Review of a minibinder against a putative RecB family exonuclease

Target, a putative RecB family exonuclease from Actinomycetes: MTAPGAAPAAAGELPRPPALSPSRAADFRRCPLLYRFRAVDRIPEPPSRAQVRGTLVHAVLERLYALDPAGRTPAAARALLGPCWDELAGAWPEAAALFDPAPAPAGGAPTPELATWLDSAAALLDTYFTLEDPAAVPATAVEIRIETTLSTPGGPVPLRGILDRLDEGPGGSLRVVDYKTGATPGEGFEGAALFQLKFYALAVLLARGRVPDELRLLYLAGGTTLTYRPDEAELHRFARLLDAVWTAIRRAAPTGDFRPNPGPACRSCDHRALCPAWDGAPPPYPGWPGDGAGTADGA

Starting minibinder, 80 residues: MSIEEALEELKRLIEEYKGDPDFDPLVFMGLYVFSEYMFVLKRRGKELSEEEFERQLEEAEEEGENVIRMIKNYREYQER

Predicted complex (target, then binder):
Amino acid sequence: MTAPGAAPAAAGELPRPPALSPSRAADFRRCPLLYRFRAVDRIPEPPSRAQVRGTLVHAVLERLYALDPAGRTPAAARALLGPCWDELAGAWPEAAALFDPAPAPAGGAPTPELATWLDSAAALLDTYFTLEDPAAVPATAVEIRIETTLSTPGGPVPLRGILDRLDEGPGGSLRVVDYKTGATPGEGFEGAALFQLKFYALAVLLARGRVPDELRLLYLAGGTTLTYRPDEAELHRFARLLDAVWTAIRRAAPTGDFRPNPGPACRSCDHRALCPAWDGAPPPYPGWPGDGAGTADGA
Amino acid sequence: MSIEEALEELKRLIEEYKGDPDFDPLVFMGLYVFSEYMFVLKRRGKELSEEEFERQLEEAEEEGENVIRMIKNYREYQER
């Protein structure tokens, strides 16, 4: 189980420029300065209970698909919650701290607050089973790490992300699936739900040479499904959007000219105290990773 | 402002700044908003429920307003 953004680079791995991901592209599109803080400075942000719940539910669904199809039952998914939480809390101290500010006795029951929150994760899993039957899903891969380069007239655009599930049906049809666990996607410009699906559809096109036949988004809080059939022209236009975003990042990177974009989304920004549009002062620009001109020597 | 008003303002800014290399990425972001808007309209009542249609339409409007803000903010920073 992988905690979001928690795993450091392996020993011996040098800092690399951040690749473009759905969330990084959404960050830049919302506010270039926010992109700098998250992707370049990498300023820590405390996780929310909703973020941790999403990670937990994704981890359960990943393990559910590791079972033989007949074993992929609602009871099996619920049974995975405890072990997945124990593993997640052990790997992600900030998430664990949301629920246990003091040491629990050995073998202690979860607090009522944690138990209620775990029940909410269980409810999302119950809803999942109303949307499809995992015993019948022709999943060919889950939790797929994408690292690839999009070739564009503006040059190479490095892409990275994790795709929730890829299905291969009869006749070789391909379906890209993403699970959404949040109550609403209206938290600024982290990307429309379809933005993430198009990103992964493009990644599949690059890796397999084929446009996926279907994109599917499963809203686990509301119990609805969005199904979309992309064509290559749409993915080509999306690739040009990614090229435009990357070009803007590349132009800002040498000097750190990542500008604030004040607007309604600032209400939910964790970094207003550092933002010059809100009378804050950003830290010194750390330099673009892998560029010796803007970083301390002694790395 | 209405979604129609936001799209008209965005169209005006795209025309004003197209051909300016410093704004090329923002111009492309603005053009993509129109593509996204047409996509949402095409899918209404087919692959999008009415609730999802309204949500996707609101997201397209918010993105359009955001690109408008980015273009204006970029101009101000260049002039400093």

Binder helix 2 lies along a largely nonpolar target surface that includes Leu241, Ala244 and Ala248, with target Lys198 nearby. The end of that helix and the following loop reach target Leu194, Leu226 and Tyr228. Binder helix 3 meets target Arg29, Pro32 and the loop from Arg259 to Gly263. Nothing here comes from an assay: structures and effects on binding are all model predictions.

Substitutions always refer to the binder. Each candidate is compared with the parent sequence, the best design up to that point.

1. p.Pro21Arg + p.Glu36Asp + p.Phe39Gly + p.Glu47Gln comes out far behind in the prediction. Glycine gives up the ring that rests against target Leu194 and Tyr228, Gln47 loses the salt bridge to target Arg229, and position 21 loses its backbone hydrogen bond to target Arg251. The binder shifts, and its gains, including a salt bridge from Asp36 to target Lys198, apparently cannot compensate.

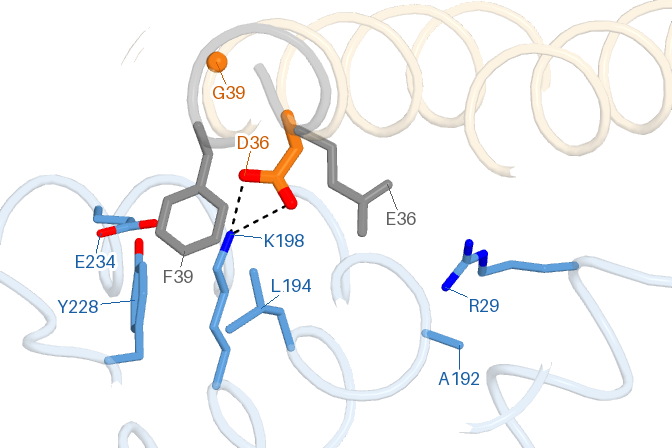
Close-up of p.Glu36Asp + p.Phe39Gly, with old side chains gray, new ones orange and target residues, including Leu194, Lys198 and Tyr228, blue. Each close-up shows one of several predicted models, with close polar atoms joined by dashes; a bond that most other predictions lack is treated as absent in the text.

2. p.Tyr32Met + p.Glu47Arg + p.Leu48Ser + p.Asn66Arg scores about level with the parent sequence, which is retained. Met32 still touches target Leu241 but drops the hydrogen bond to Lys198. Ser48 leaves target Leu226, and Arg66 trades hydrogen bonds for contact with target Arg30. New salt bridges, from Arg47 to target Asp231 and from binder Asp22 to target Arg251, may offset the losses.

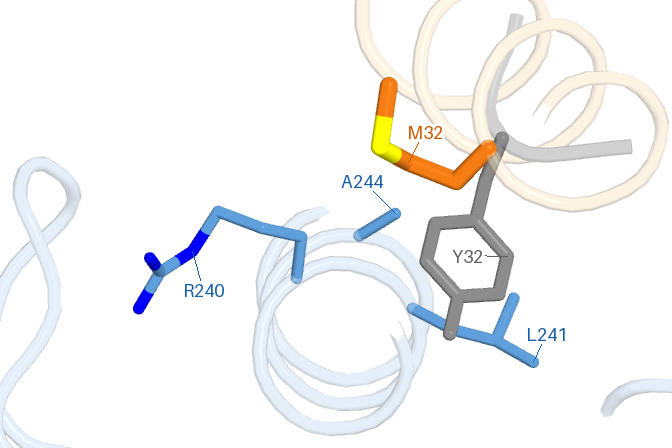
p.Tyr32Met beside target Arg240, Leu241 and Ala244, with the old binder overlaid on the new pose.

3. p.Glu47Arg + p.Arg69Gln + p.Met70Phe + p.Tyr77Leu is predicted to weaken binding greatly. In the parent sequence, Glu47 pairs with target Arg229, while the other three residues line the target's 259–263 loop. Reshaping so much of that face may spoil the fit, but the candidate cannot be placed reliably, so its contacts are unknown.

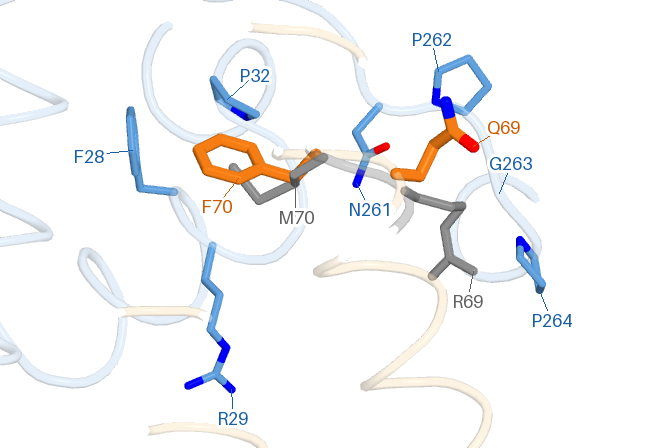
p.Arg69Gln + p.Met70Phe near target Pro32, Asn261 and Gly263.

4. p.Asp24Glu comes out ahead in the prediction and becomes the parent sequence. The side chain, on helix 2, grows by one methylene and keeps its charge. Neither version holds a steady contact with the target, so the benefit may be indirect: binder Asp22 gains a salt bridge to target Arg251, and binder Met29 meets target Ala244.

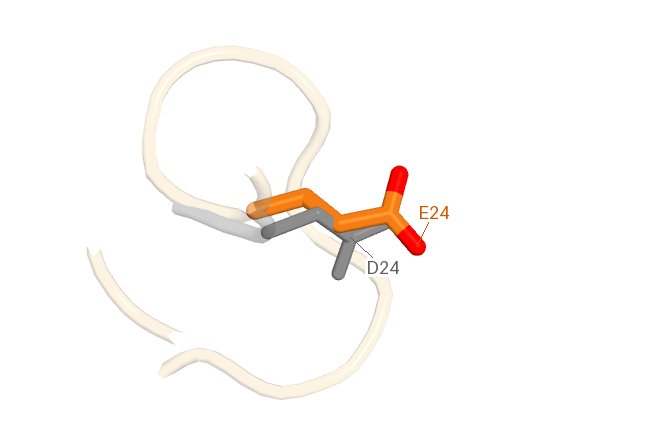
p.Asp24Glu, with no target residue near enough to draw.

5. With p.Ala6Val + p.Pro25Trp + p.Tyr32Glu + p.Asn73Arg, predicted affinity increases, and all four substitutions are carried forward. Trp25 spreads its large ring over target Phe28, Ala244 and Ala248. Glu32 turns the hydrogen bond with target Lys198 into a salt bridge while staying against Leu241. As the binder shifts, its own Phe28 gains target Arg240 and Leu241. Val6 makes no steady target contact, and Arg73 loses hydrogen bonds to the target loop, so positions 25 and 32 are the likelier contributors, though neither is isolated here.

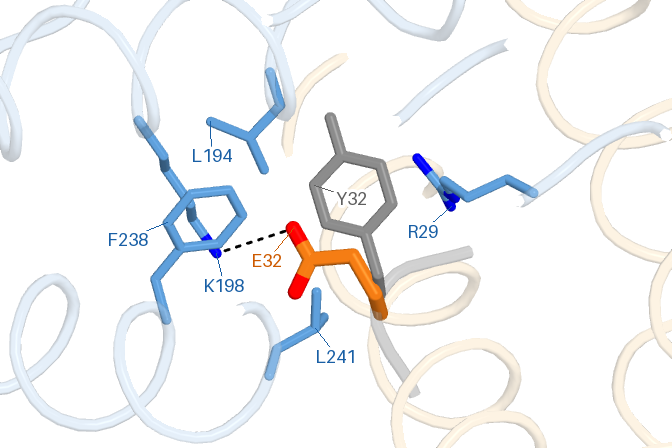
p.Tyr32Glu near target Lys198 and Leu241, with the old binder overlaid on the new pose.

6. p.Trp25Gln + p.Met29Trp + p.Leu48Tyr + p.Gln56Val scores far below the new parent sequence. No dependable pose emerges. Plausibly, glutamine is a poor replacement for tryptophan on a nonpolar patch, while larger rings crowd the places where Met29 meets target Arg29 and Leu48 meets target Leu226.

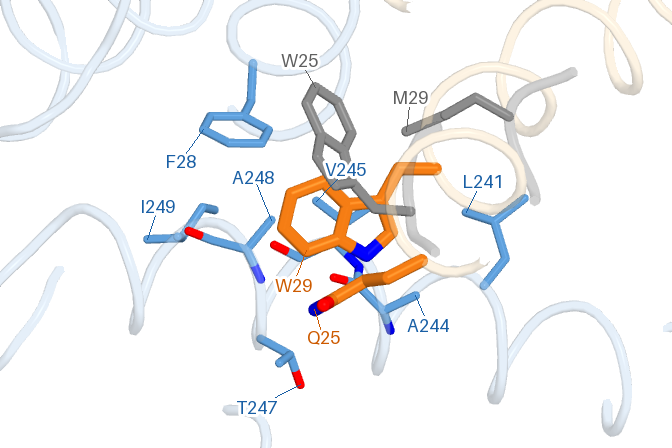
p.Trp25Gln + p.Met29Trp overlaid on the earlier pose, near target Phe28, Leu241 and Ala244.

7. For p.Pro21Trp + p.Trp25Gln + p.Phe39Trp + p.Glu59Trp, predicted affinity decreases sharply. In a shifted pose, Gln25 loses target Phe28 and Ala248, and position 21 loses its hydrogen bond to target Arg251. Trp39 keeps target Leu194 and Tyr228 but leaves Leu197 and Leu226. Trp59 finds new contacts around target Phe189, seemingly too little in return.

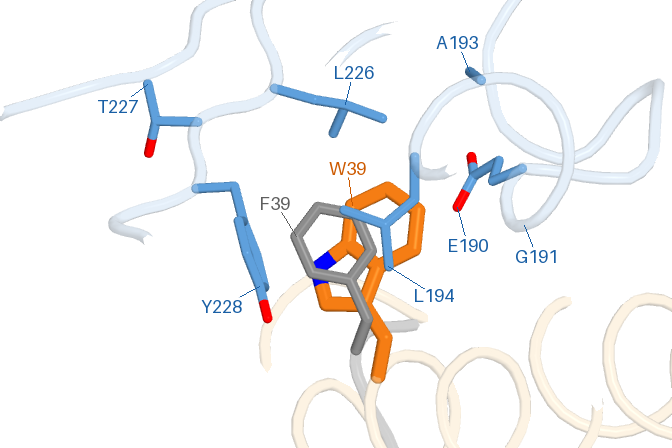
p.Phe39Trp among target Glu190, Leu194, Leu226 and Tyr228.

8. p.Glu24Arg + p.Phe28Asp + p.Arg73Ala + p.Tyr77Phe comes out behind in the prediction. Asp28 only grazes target Ala244, where the ring also covered Arg240 and Leu241. Arg24 loses the contact with target Ala244 that Glu24 makes in this parent sequence, and Ala73 hardly reaches the target loop. Phe77 exchanges target Arg259 for a proline-rich patch, but the lost helix 2 packing probably matters more.

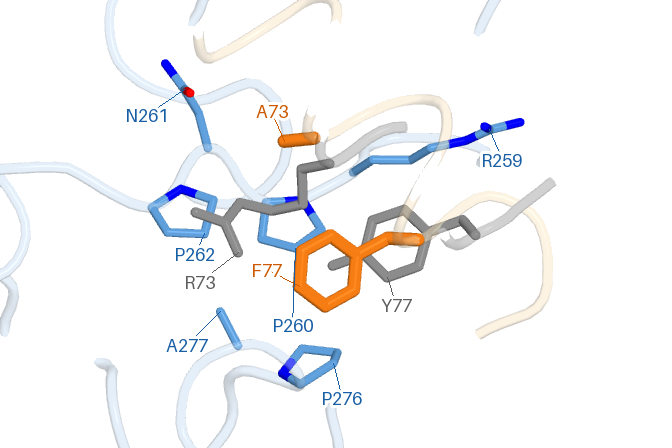
p.Arg73Ala + p.Tyr77Phe near target Arg259, Pro260 and Pro262, with the old binder overlaid on the new pose.

9. p.Phe28Glu is predicted to weaken binding. Packing against target Arg240, Leu241 and Ala244 disappears, and the binder moves. Glutamate forms no steady salt bridge with that arginine, which suggests that this spot favors a broad nonpolar side chain over a complementary charge.

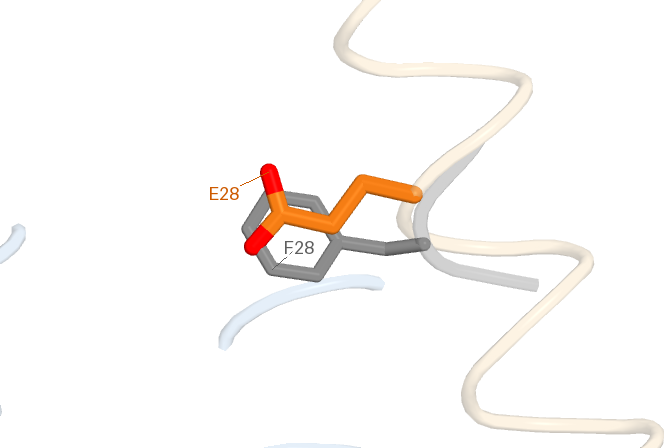
p.Phe28Glu, with the old binder overlaid on the new pose and no target residue near enough to draw.

10. p.Trp25Met scores below the parent sequence. Methionine reaches the same target residues, Phe28, Ala244 and Ala248, and adds Val245, so its own contacts do not explain the result. The pose shifts, however, and binder Phe28 loses target Ala244 while binder Glu36 leaves target Ala192 and Leu194. The rigid indole may seat the whole helix better than a flexible chain does.

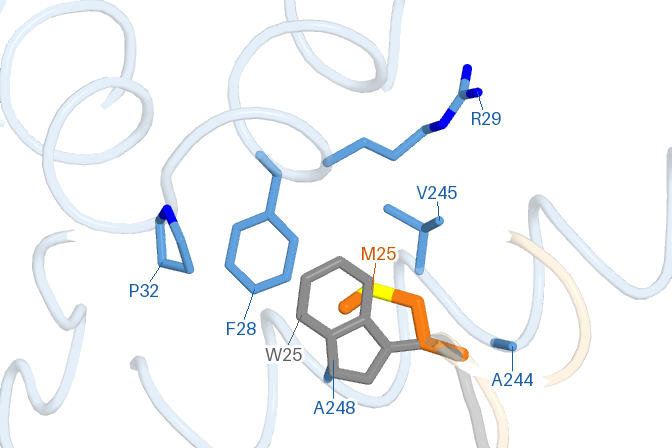
p.Trp25Met beside target Phe28, Ala244, Val245 and Ala248.

11. p.Glu32Met + p.Glu36Asp + p.Phe39Met + p.Met70Ile falls far behind in the prediction. Met32 cannot form the salt bridge to target Lys198. Asp36 takes it over, but gives up target Arg29 and sits near the like charge of target Glu234. Met39 leaves the hydrophobic cluster of target Leu194, Leu197, Leu226 and Tyr228. Ile70 keeps target Pro32 and Asn261, so the damage more likely lies on helix 2.

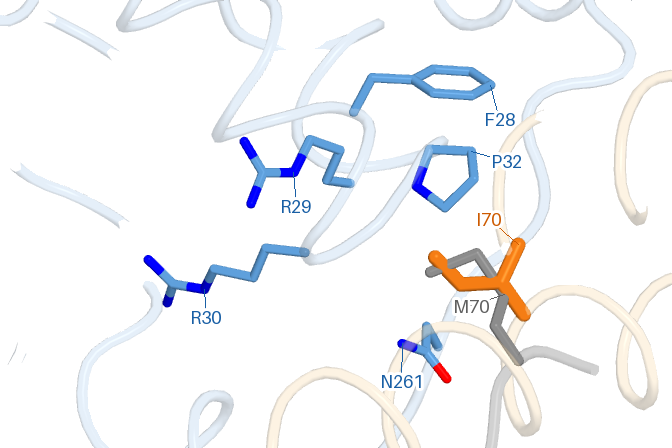
p.Met70Ile near target Arg29, Pro32 and Asn261.

12. With p.Glu32Thr + p.Arg43His + p.Glu52Trp + p.Met70Leu, predicted affinity decreases greatly. Thr32 stays against target Leu241 without the Lys198 salt bridge, and His43 loses the hydrogen bond to the backbone of target Thr227. In the altered pose, position 52 moves from target Thr224 to Pro185 and Glu190. Leu70 preserves its neighbors, making it a less likely cause.

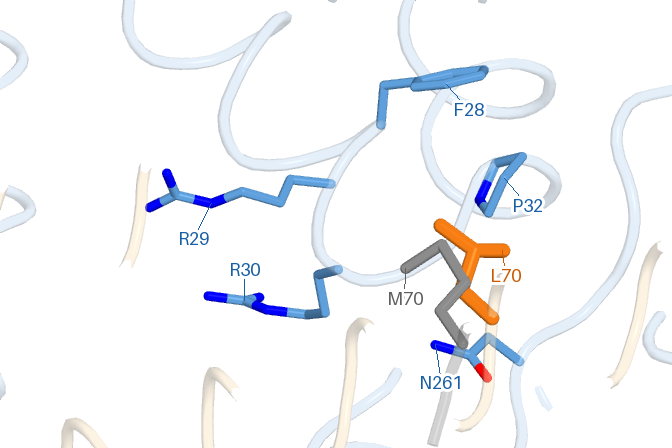
p.Met70Leu beside target Pro32 and Asn261.

13. p.Phe28His + p.Glu32Lys + p.Phe39Met + p.Tyr74Arg scores far below the parent sequence. The modelled complex is too uncertain to read contacts from. Lys32 would put a positive charge near target Lys198, as Arg74 would near target Arg259, and both well-packed phenylalanines are replaced at the same time.

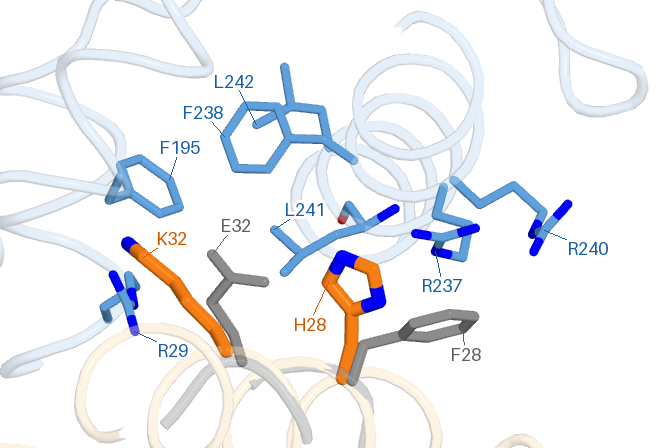
p.Phe28His + p.Glu32Lys overlaid on the earlier pose, near target Arg237, Arg240 and Leu241.

14. p.Glu52Leu is predicted to weaken binding severely. Glu52, on helix 3, lies against target Thr224, whereas leucine finds no lasting partner. The binder repositions, with Trp25 losing target Ala244 and binder Phe28 losing target Arg240 and Leu241. The modest local contact hardly explains so large an effect; the glutamate may help set the overall orientation.

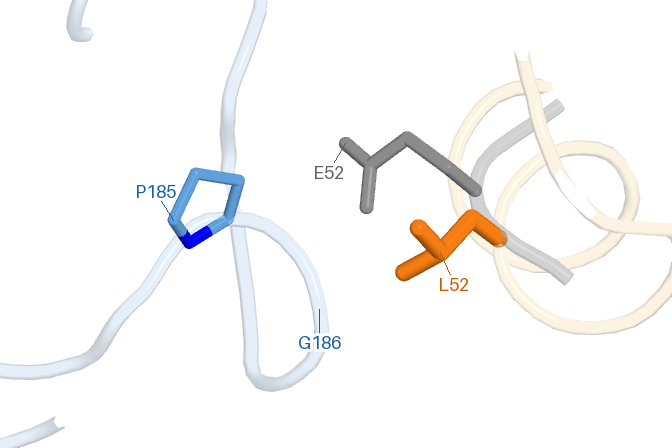
p.Glu52Leu near target Pro185 and Gly186, with the old binder overlaid on the new pose.

15. p.Phe28Met + p.Glu32Lys + p.Glu47Arg + p.Glu59Arg comes out far behind in the prediction. No reliable placement is found. Three acidic residues turn basic, which probably suits a site rich in arginine and lysine poorly. The reversals rule out the salt bridge from position 32 to target Lys198 and put the hydrogen bonds from position 47 to target Thr227 at risk.

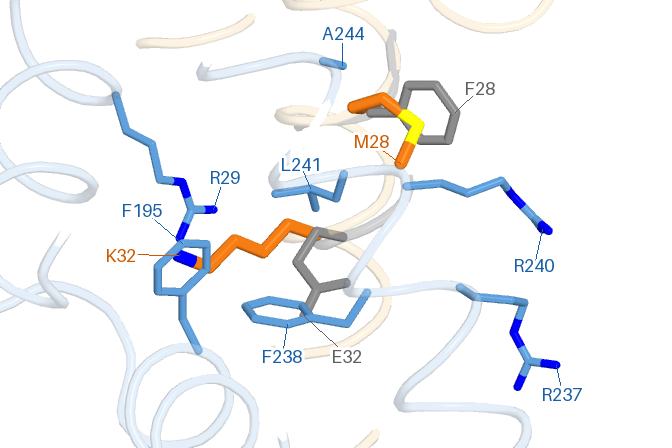
p.Phe28Met + p.Glu32Lys overlaid on the earlier pose, near target Arg240, Leu241 and Ala244.

16. For p.Glu32Asn + p.Glu52Asp + p.Gln56Pro + p.Tyr77Leu, predicted affinity decreases steeply. With the pose unresolved, only inference is possible. Asn32 lacks the charge that pairs with target Lys198, Asp52 may fall short of target Thr224, and Leu77 removes the ring beside target Arg259. Gln56 only brushes the target, but proline there could distort helix 3.

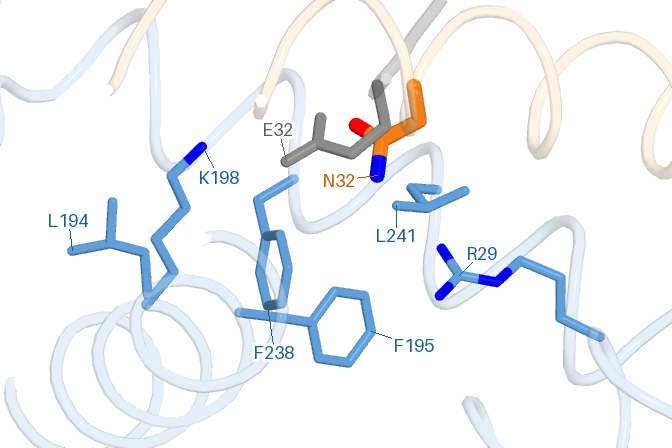
p.Glu32Asn among target Leu194, Lys198 and Leu241.

17. p.Glu24Arg + p.Trp25Phe + p.Glu52Asp + p.Glu63Leu scores below the parent sequence. Arg24 gains a salt bridge to target Asp243, and Phe25 covers the patch that tryptophan occupied. However, Leu63 forfeits the salt bridge to target Arg29, and Asp52 no longer reaches target Thr224. These losses may outweigh the gain.

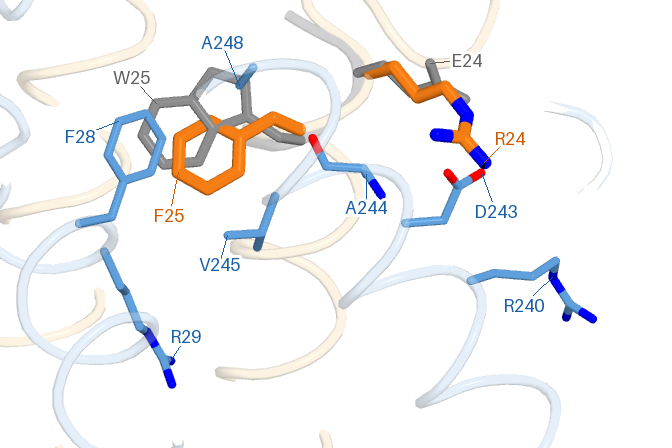
p.Glu24Arg + p.Trp25Phe near target Phe28, Asp243, Ala244 and Ala248.

The best design is candidate 5, which carries p.Ala6Val + p.Asp24Glu + p.Pro25Trp + p.Tyr32Glu + p.Asn73Arg. It comes out far ahead of the starting minibinder in the prediction, and its interface is modelled with confidence.

Final sequence: MSIEEVLEELKRLIEEYKGDPDFEWLVFMGLEVFSEYMFVLKRRGKELSEEEFERQLEEAEEEGENVIRMIKRYREYQER

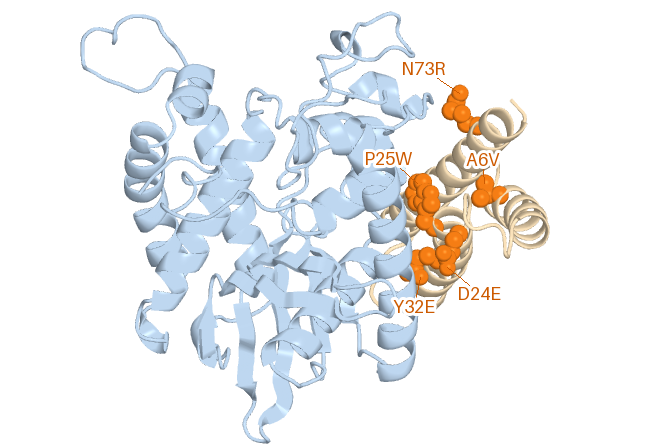
The final complex, with the target pale blue, the binder pale orange and side chains that differ from the start as orange spheres.

The predictions favor aromatic side chains along binder helix 2: Trp25 on target Phe28, Ala244 and Ala248; binder Phe28 on target Arg240, Leu241 and Ala244; and Phe39 in the cluster around target Leu194 and Tyr228. They also favor glutamates, with Glu32 facing target Lys198, Glu36 and Glu63 facing target Arg29, Glu52 beside target Thr224, and Glu24 in place of aspartate. Single substitutions support the choices at positions 24, 25, 28 and 52; the others rest on contacts and combined changes. On helix 3, Asn66, Met70 and Tyr77 hold the target's 259–263 loop, though their separate contributions are untested.

The predictions disfavor methionine at binder position 25, an acid at 28 and leucine at 52. Less directly, they argue against replacing Phe39 and against neutralizing or reversing the charge of Glu32.